The target was a DUF3942 domain-containing protein from Domibacillus, possibly a single domain of it, with the sequence: MEEWKSLLVERVSNIITSKRTTNFEEAALLFEMRFNMLTTEIVEKDASVIKIDRYDGKGASFSILHYQLDLLKTDKAIEVRIGTESNLETIAEVRFENGFAVVEVNTVNKKHYLSEKSIDALFKKAFSVLTKE

The starting binder was a nanobody with the sequence: QVQLVESGGGLVQPGGSLRLSCAASGIISRNYLMGWYRQAPGKQRELVARSNRHGITYYADSVKGRFTISRDNDKSTVYLQMNSLKPEDTAVYYCNIIEFSSPVFRGTQSWGQGTQVTVSS

In silico complex, binder last:
């Protein structure tokens, strides 16, 4: 039953994270913390390939080499955009619904709690081009 | 428990410079972010600059090129060098540290009491 306990911990933790995330700044911070965790070994090798930008409470950008994940605050949502500086595509939105931060992925019409797992999946989409041969 | 002590605020004329310091004690986590926020009267608190434990630094767009964050890792001290100050930079500046760990912890934030920066002729 270790696997069901691990799943329980994961699911409850996703709910907790989602419920604690109430605005753009808190969501952006969660993305930033995950980005720092995901890029630790890269930064130790060459910090110059990593870039983080913040735009006065309106946006954030997380880059590895020329590829990036951007957050853009709008009136109703936080758009998640991926690609390069000159060619960004919106792939998801973060919305605040019923006391929870949720991620809605544009192409599959699924909602997930905003969590470490859902954020890691978005970063994977953004940077998977770097892992392909 | 993390304690943060800010210093270096004051009154300065436009175009002037100030250097803020923030000393942190009691950091437990191996992963942390240290930085500066500011809050002007009637406005929300906003990020100014942040550094992670690996020395990656980033800035709000409004201060890029004018402000520089730096750290003394051995003392857990973070500095904010503020150059070419403008009246719009007038605010209370707060030191902030965020301790976090993977996979599911959102982090624990600690705040200083703030230091006033006033840019006025």
């Amino acid at each position: 039953m270790e696997e069901w306990k691990s799943l329980l911990v994961e699911r409850v933790s996703n709910i907790i994270t989602s419920k604690r995330t109430t605005n753009f700044e808190e969501a952006a911070l969660l993305f930033e913390m995950r980005f720092n965790m995901l890029t630790t070994e890269i930064v130790e090798k060459d910090a110059s390939v990593i870039k983080i930008d913040r735009y006065d409470g309106k946006g954030a950008s997380f880059s590895i080499l020329h590829y990036q994940l951007d957050l853009l605050k709008t009136d109703k949502a936080i758009e998640v955009r991926i690609g390069t500086e000159s060619n960004l595509e919106t792939i998801a939105e973060v919305r605040f619904e019923n006391g929870f931060a949720v991620v809605e992925v544009n192409t599959v019409n699924k909602k997930h709690y905003l969590s470490e797992k859902s954020i890691d999946a978005l970063f994977k989409k953004a940077f998977s081009v770097l892992t392909k041969e | 428990q993390v304690q943060l002590v800010e210093s270096g605020g004051g009154l300065v004329q436009p175009g002037g410079s100030l250097r803020l310091s923030c000393a942190a004690s009691g950091i437990i986590s191996r992963n942390y972010l240290m930085g500066w926020y500011r809050q002007a009267p009637g406005k929300q608190r906003e990020l100014v600059a942040r550094s992670n434990r690996h020395g990656i630094t980033y800035y709000a767009d409004s201060v890029k090129g004018r402000f520089t964050i730096s750290r003394d890792n051995d003392k857990s001290t973070v500095y904010l060098q503020m150059n070419s100050l403008k009246p719009e930079d007038t605010a209370v500046y707060y030191c902030n540290i965020i301790e976090f760990s993977s996979p599911v912890f959102r982090g624990t934030q600690s705040w200083g009491q703030g230091t006033q920066v006033t840019v006025s002729s």

The site was largely helical. Residues are numbered sequentially along each chain, without an antibody numbering scheme. The target offered a hydrophobic stretch at L29, L30, M33 and M37, bordered by polar E32, R34, N36 and T40. Other helical positions included T17, R20, V43 and E116, and strand residues I50, I52, D53 and R54 lay to one side. The nanobody met this surface mainly through CDR2 and CDR3, with contributions from CDR1 and the framework. All structures and outcomes described here came from a structure prediction model, and none was tested by experiment.

In each round, a script made one or more substitutions in the parent sequence, meaning the best design so far. The opening substitution, Q109H in CDR3, had a negative predicted effect. The glutamine had only grazed target L29, and the histidine variant could not be placed on the target with confidence. So marginal a contact did not explain the loss, and the starting design remained the parent sequence.

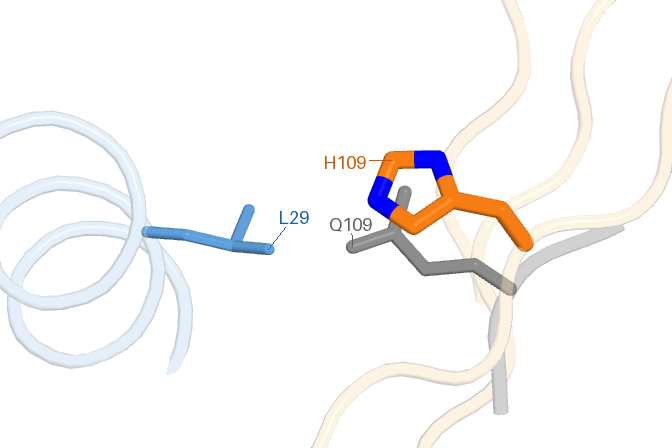
Q109H near target L29, with the old side chain in gray, the new one in orange and target residues in blue. Dashes in these pictures mark polar contacts in a single prediction; the discussion ignores those that don't recur across predictions.

With R50Y in CDR2, predicted binding was much weaker. The arginine had formed a salt bridge with target E32, although it also lay near the like charge of target R54. No reliable pose emerged with tyrosine, which cannot supply a positive charge. The salt bridge was probably worth more than any relief from repulsion, and the arginine stayed.

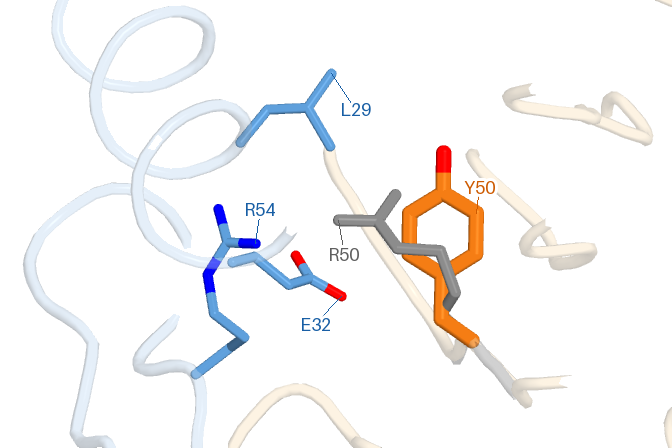
R50Y, laid onto the earlier design's pose, with target L29, E32 and R54.

Y58H, also in CDR2, weakened predicted binding and was discarded. The tyrosine had hydrogen-bonded to target E32 while packing against target E32, I52 and R54. The variant's pose was uncertain, but histidine is shorter and more polar, and it may have been unable to reach the carboxylate and cover the neighboring surface at once.

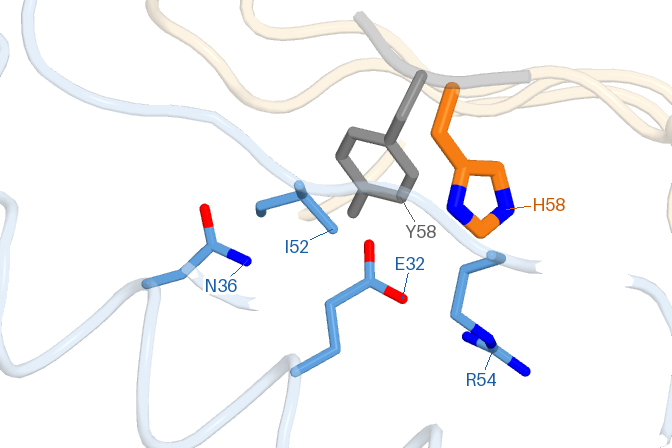
Y58H with target E32, N36, I52 and R54.

The predicted effect of R53P was negative. This CDR2 arginine had made only glancing contact with target T40, so little direct interaction was at stake, yet the variant had no dependable pose. Proline restricts the backbone and removes an amide hydrogen, which may have disturbed the loop. The parent sequence was unchanged.

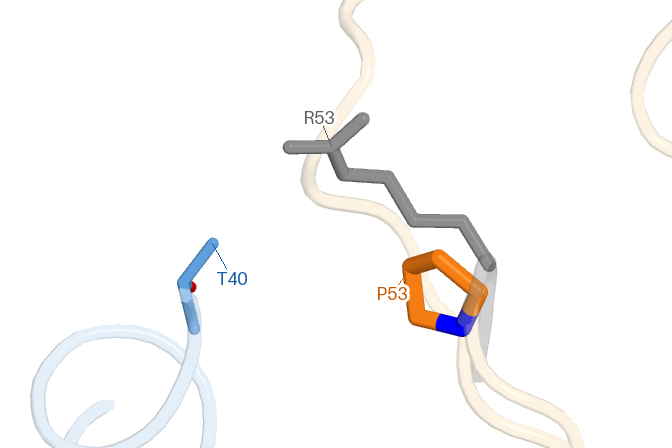
R53P beside target T40.

The CDR3 combination F100D+P103G+R106K gave far weaker predicted binding and was dropped. Binder F100 had packed against target M33, N36 and M37, whereas P103 had only brushed target R34 and E116, and R106 target R20. The model found no convincing arrangement for the variant. A carboxylate facing the methionines was a plausible cause, but the loss could not be assigned to any one substitution.

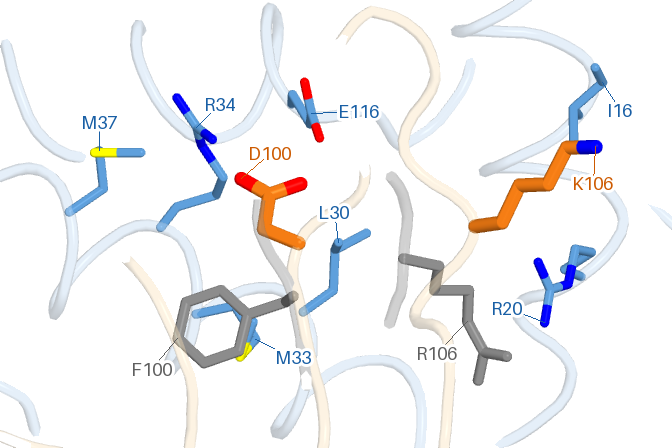
F100D and R106K with target residues including R20, L30, M33, M37 and E116.

F100V, made alone, had a negative predicted effect. Valine preserved the hydrophobic character of the position but lacked the ring that had lain across target M33, N36 and M37, and the pose became uncertain. This suggested that reach and surface area mattered here as well as hydrophobicity. Phenylalanine was retained.

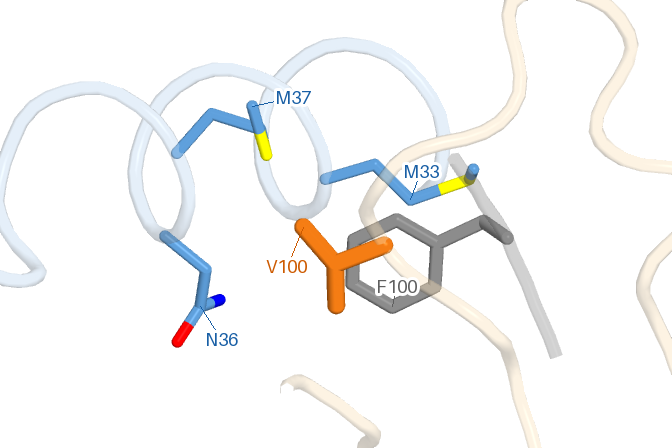
F100V with target M33, N36 and M37.

Predicted binding became much weaker with L33H in CDR1. The leucine had packed against target E32, whose side chain has a nonpolar stem beneath its charged tip. A flat, polar imidazole may have fitted there less well, although the variant gave no trustworthy pose in which to check. The starting design was still the parent sequence.

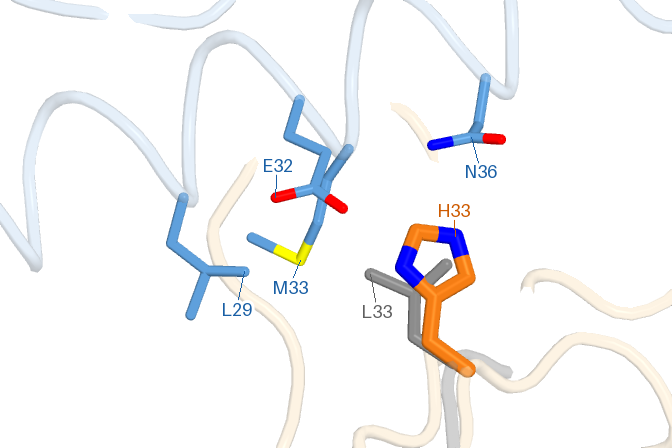
L33H, laid onto the earlier design's pose, with target L29, E32, M33 and N36.

H54N+F100Y+G107L, spanning CDR2 and CDR3, made predicted binding stronger and became the new parent sequence. Binder H54 had rested on target V43 and E44. The asparagine packed on target T40 and V43, and hydrogen-bonded to T40 and to the backbone of target N36. At binder position 100, tyrosine packed on target L30 and M33 and added a hydrogen bond to target E116, which phenylalanine could not make. Binder L107 covered target L29, where glycine had made no lasting contact.

The pose also shifted. Binder L33 gained packing on target M33, S102 a hydrogen bond to target E116, and V104 packing on target I16, while framework D61 and S62 gave up contacts around target Y55 and D56. Better coverage of the helical surface may have outweighed these losses, but no single substitution could be credited.

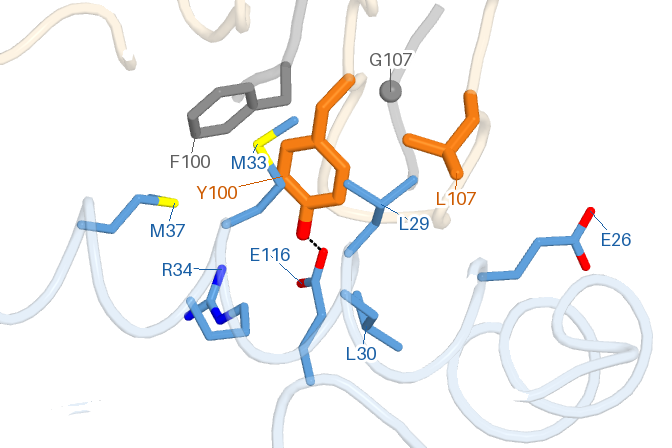
F100Y and G107L with target residues including L29, L30, M33 and E116.

For F105S in CDR3, the predicted effect was positive, and the substitution was carried forward. In the shifted pose, the phenylalanine had packed on target T17, R20, T21 and L30, with backbone hydrogen bonds to T17 and R20. Serine kept the packing on T17 and hydrogen-bonded to target T17 and E116. Meanwhile, binder Y100 gained packing on target R34 and M37, and the backbone of binder V104 bonded to target T17. A small polar residue apparently let the loop settle more favorably, despite the loss of the ring.

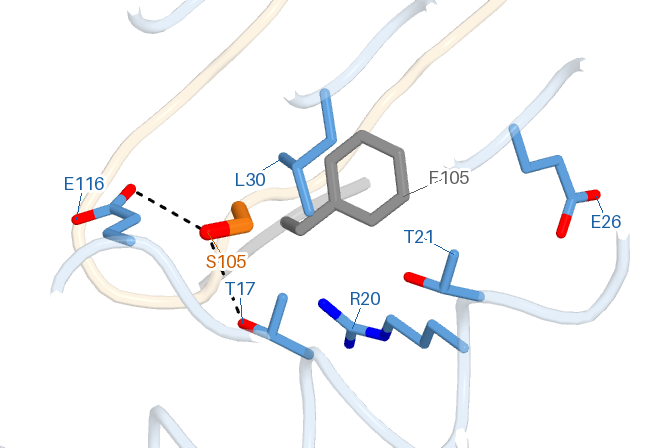
F105S with target T17, R20, T21, L30 and E116.

V104I left predicted binding essentially unchanged and was not adopted. Isoleucine preserved this CDR3 position's backbone hydrogen bond to target T17 but lost the valine's packing on target I16. That packing was probably a minor contribution, and the backbone interaction did not depend on which of the two side chains was present.

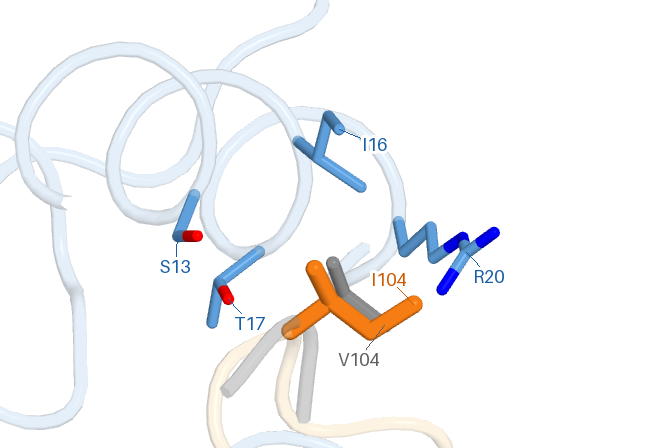
V104I with target S13, I16, T17 and R20.

S102N, in the same loop, led to weaker predicted binding. The serine had hydrogen-bonded to target E116, but asparagine only skimmed target R34, M37 and E116, and binder Y100 lost its packing on R34. Both side chains can donate hydrogen bonds, so the difference probably lay in length and geometry. Serine stayed in the parent sequence.

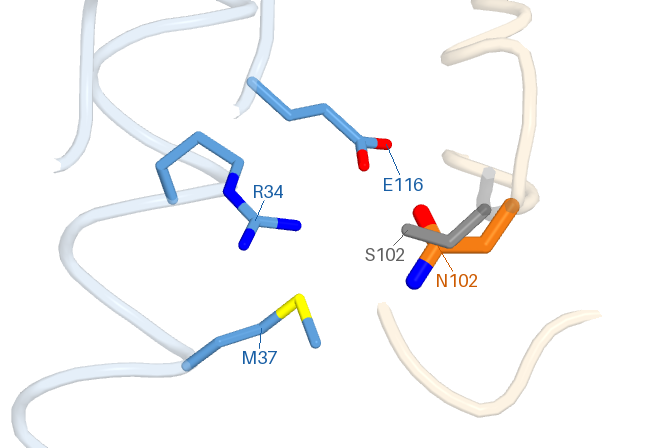
S102N with target R34, M37 and E116.

The predicted effect of N52L in CDR2 was strongly negative, and it was rejected. The asparagine had both packed against and hydrogen-bonded to target N36. Leucine packed on target N36 and I52 but could not form the bond. Binder N54 gained a hydrogen bond to target N36 while losing its bond to target T40, and binder N31 lost its bond to the backbone of target M33. Although similar in size, leucine seemed to disrupt a polar network that extra packing could not replace.

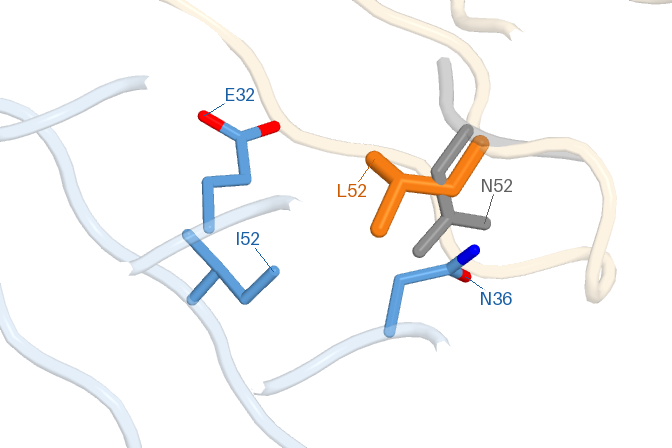
N52L with target E32, N36 and I52.

N54F, two positions along, made no appreciable difference to predicted binding, so the parent sequence stood. The asparagine's hydrogen bonds to target T40 and the N36 backbone gave way to phenylalanine packing on target T40 and V43, and binder R50 gained a salt bridge with target E25. These gains may have offset the lost bonds. This position appeared to accept either polar or nonpolar contact.

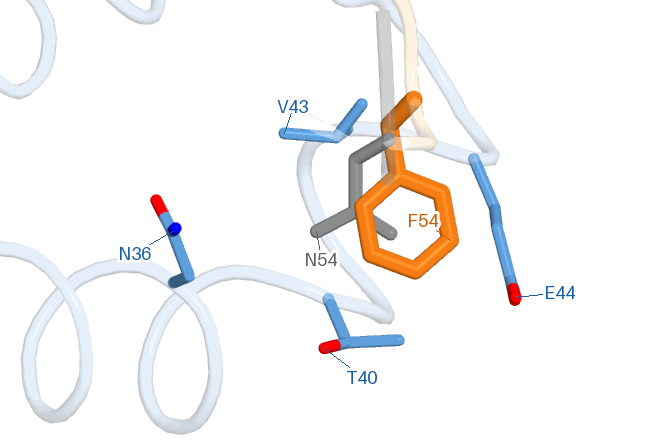
N54F with target N36, T40, V43 and E44.

With Y100R, predicted binding was far weaker. The tyrosine had packed across target L30, M33, R34 and M37 and hydrogen-bonded to target R34 and E116. Arginine formed a salt bridge with E116 and packed against it, but left the hydrophobic patch. Binder S102 also lost its bond to E116, and binder V104 its contacts with target I16 and T17. Together with the valine result, this pointed to a need for an aromatic ring, and tyrosine was kept.

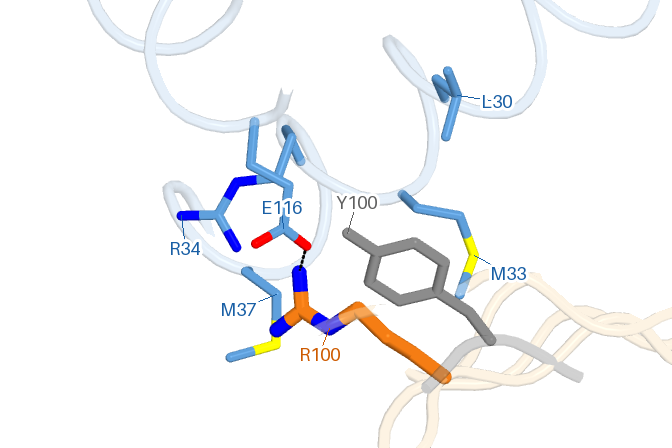
Y100R with target L30, M33, R34, M37 and E116.

L33S had a large negative predicted effect and was set aside. The leucine had packed on target E32 and M33, whereas serine held no persistent contact. The pose shifted, binder N31 lost its hydrogen bond to the target M33 backbone, and binder Y100 came away from target L30. The leucine's nonpolar bulk probably helped seat the neighboring loops.

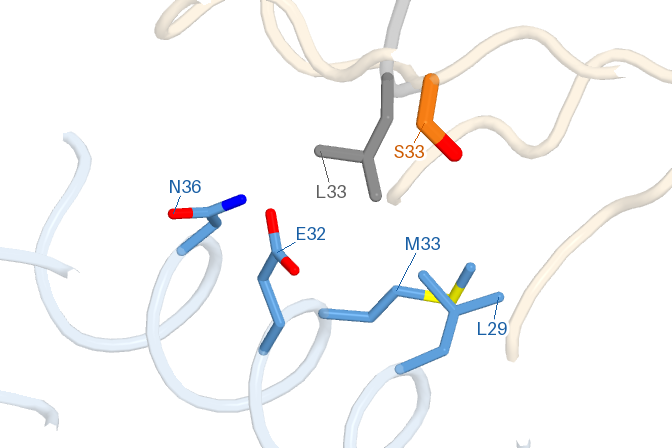
L33S with target L29, E32, M33 and N36.

The predicted effect of R30K in CDR1 was neutral. Neither residue engaged the target consistently, and the positive charge was conserved. Framework E46 came near the like charge of target D56 without an evident penalty. The parent sequence kept its arginine.

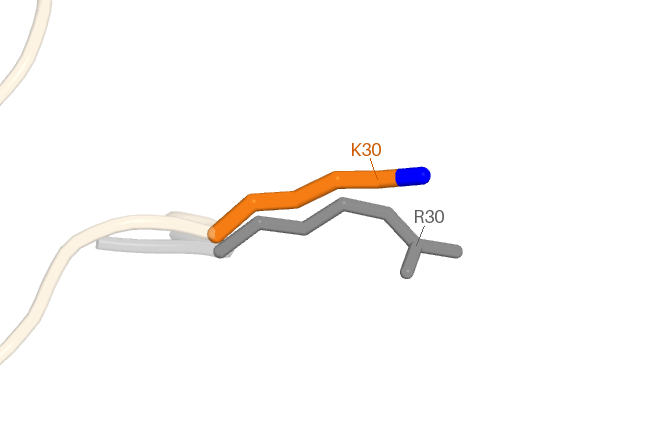
R30K, with no target residue close enough to be drawn.

L33Y made predicted binding much weaker and was not retained. Tyrosine kept the leucine's packing on target E32 and M33 and added hydrogen bonds to target E32 and N36. However, binder N52 lost its hydrogen bond and packing with target N36, and binder N54 its bond to target T40. The larger ring seemed to make its own contacts at the expense of CDR2. Taken with histidine and serine, it suggested that the position needed leucine's particular size and nonpolar shape.

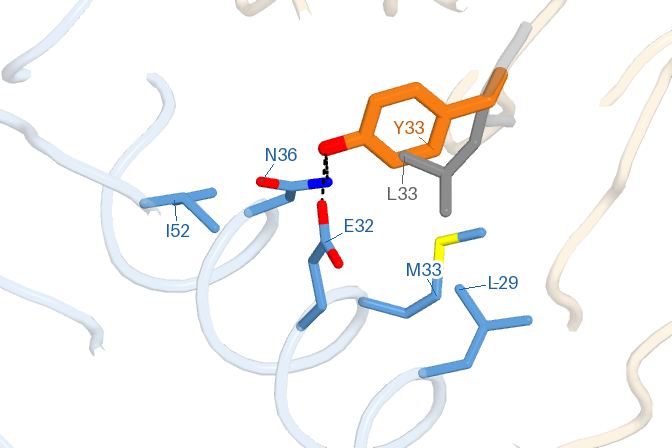
L33Y with target E32, M33, N36 and I52.

For R53S in CDR2, predicted binding was stronger, and the variant became the parent sequence. Neither arginine nor serine had a stable contact with the target. Elsewhere, binder N31 gained a hydrogen bond to target N36, and framework E46 approached the like charge of target D56. The contacts did not clearly explain the gain. Serine, unlike proline, may have removed an unneeded side chain while leaving the backbone free to adopt its preferred shape.

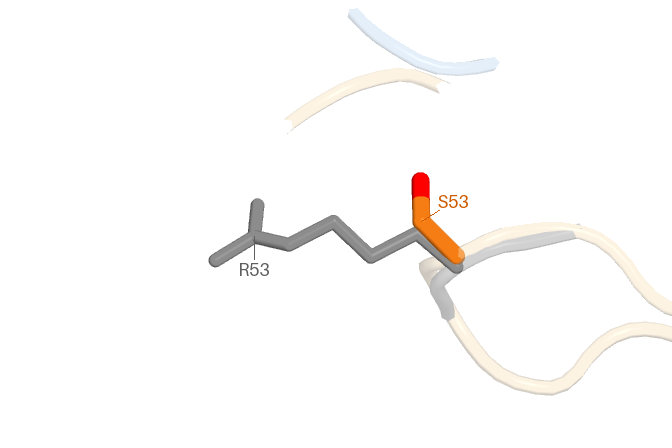
R53S, with no target residue close enough to be drawn.

The best design overall carried R53S+H54N+F100Y+F105S+G107L. Its interface was modelled with confidence, and its predicted binding was far stronger than that of the starting nanobody. Its sequence was: QVQLVESGGGLVQPGGSLRLSCAASGIISRNYLMGWYRQAPGKQRELVARSNSNGITYYADSVKGRFTISRDNDKSTVYLQMNSLKPEDTAVYYCNIIEYSSPVSRLTQSWGQGTQVTVSS

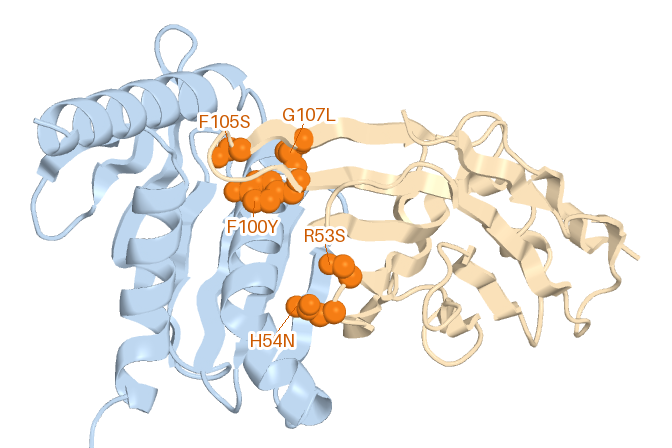
The final complex, with the target in pale blue, the binder in pale orange and side chains that differ from the start as orange spheres.

The predictions favored a binder that covered the target's hydrophobic helical face and satisfied the polar groups around it. An aromatic residue at binder position 100 suited target L30, M33 and M37, with tyrosine also bonding to target R34 and E116. Binder I98 and L107 extended this cover to target L29, although neither was tested alone. Serines at binder positions 102 and 105 suited target E116, with the latter also bonding to target T17. Around target E32, the favored set was binder L33 for packing, R50 for the salt bridge and Y58 for both hydrogen bonding and packing. Target N36 was well served by binder N52, supported by N31.

Binder positions 30, 54 and 104 tolerated the single substitutions tried, and position 53 fared best with serine. The predictions argued against a small or charged residue at binder position 100, a smaller polar residue or a ring at 33, tyrosine at 50, leucine at 52, proline at 53, histidine at 58 or 109, and asparagine at 102. A new salt bridge or hydrogen bond was not favored when it came at the cost of the packing and polar network already in place.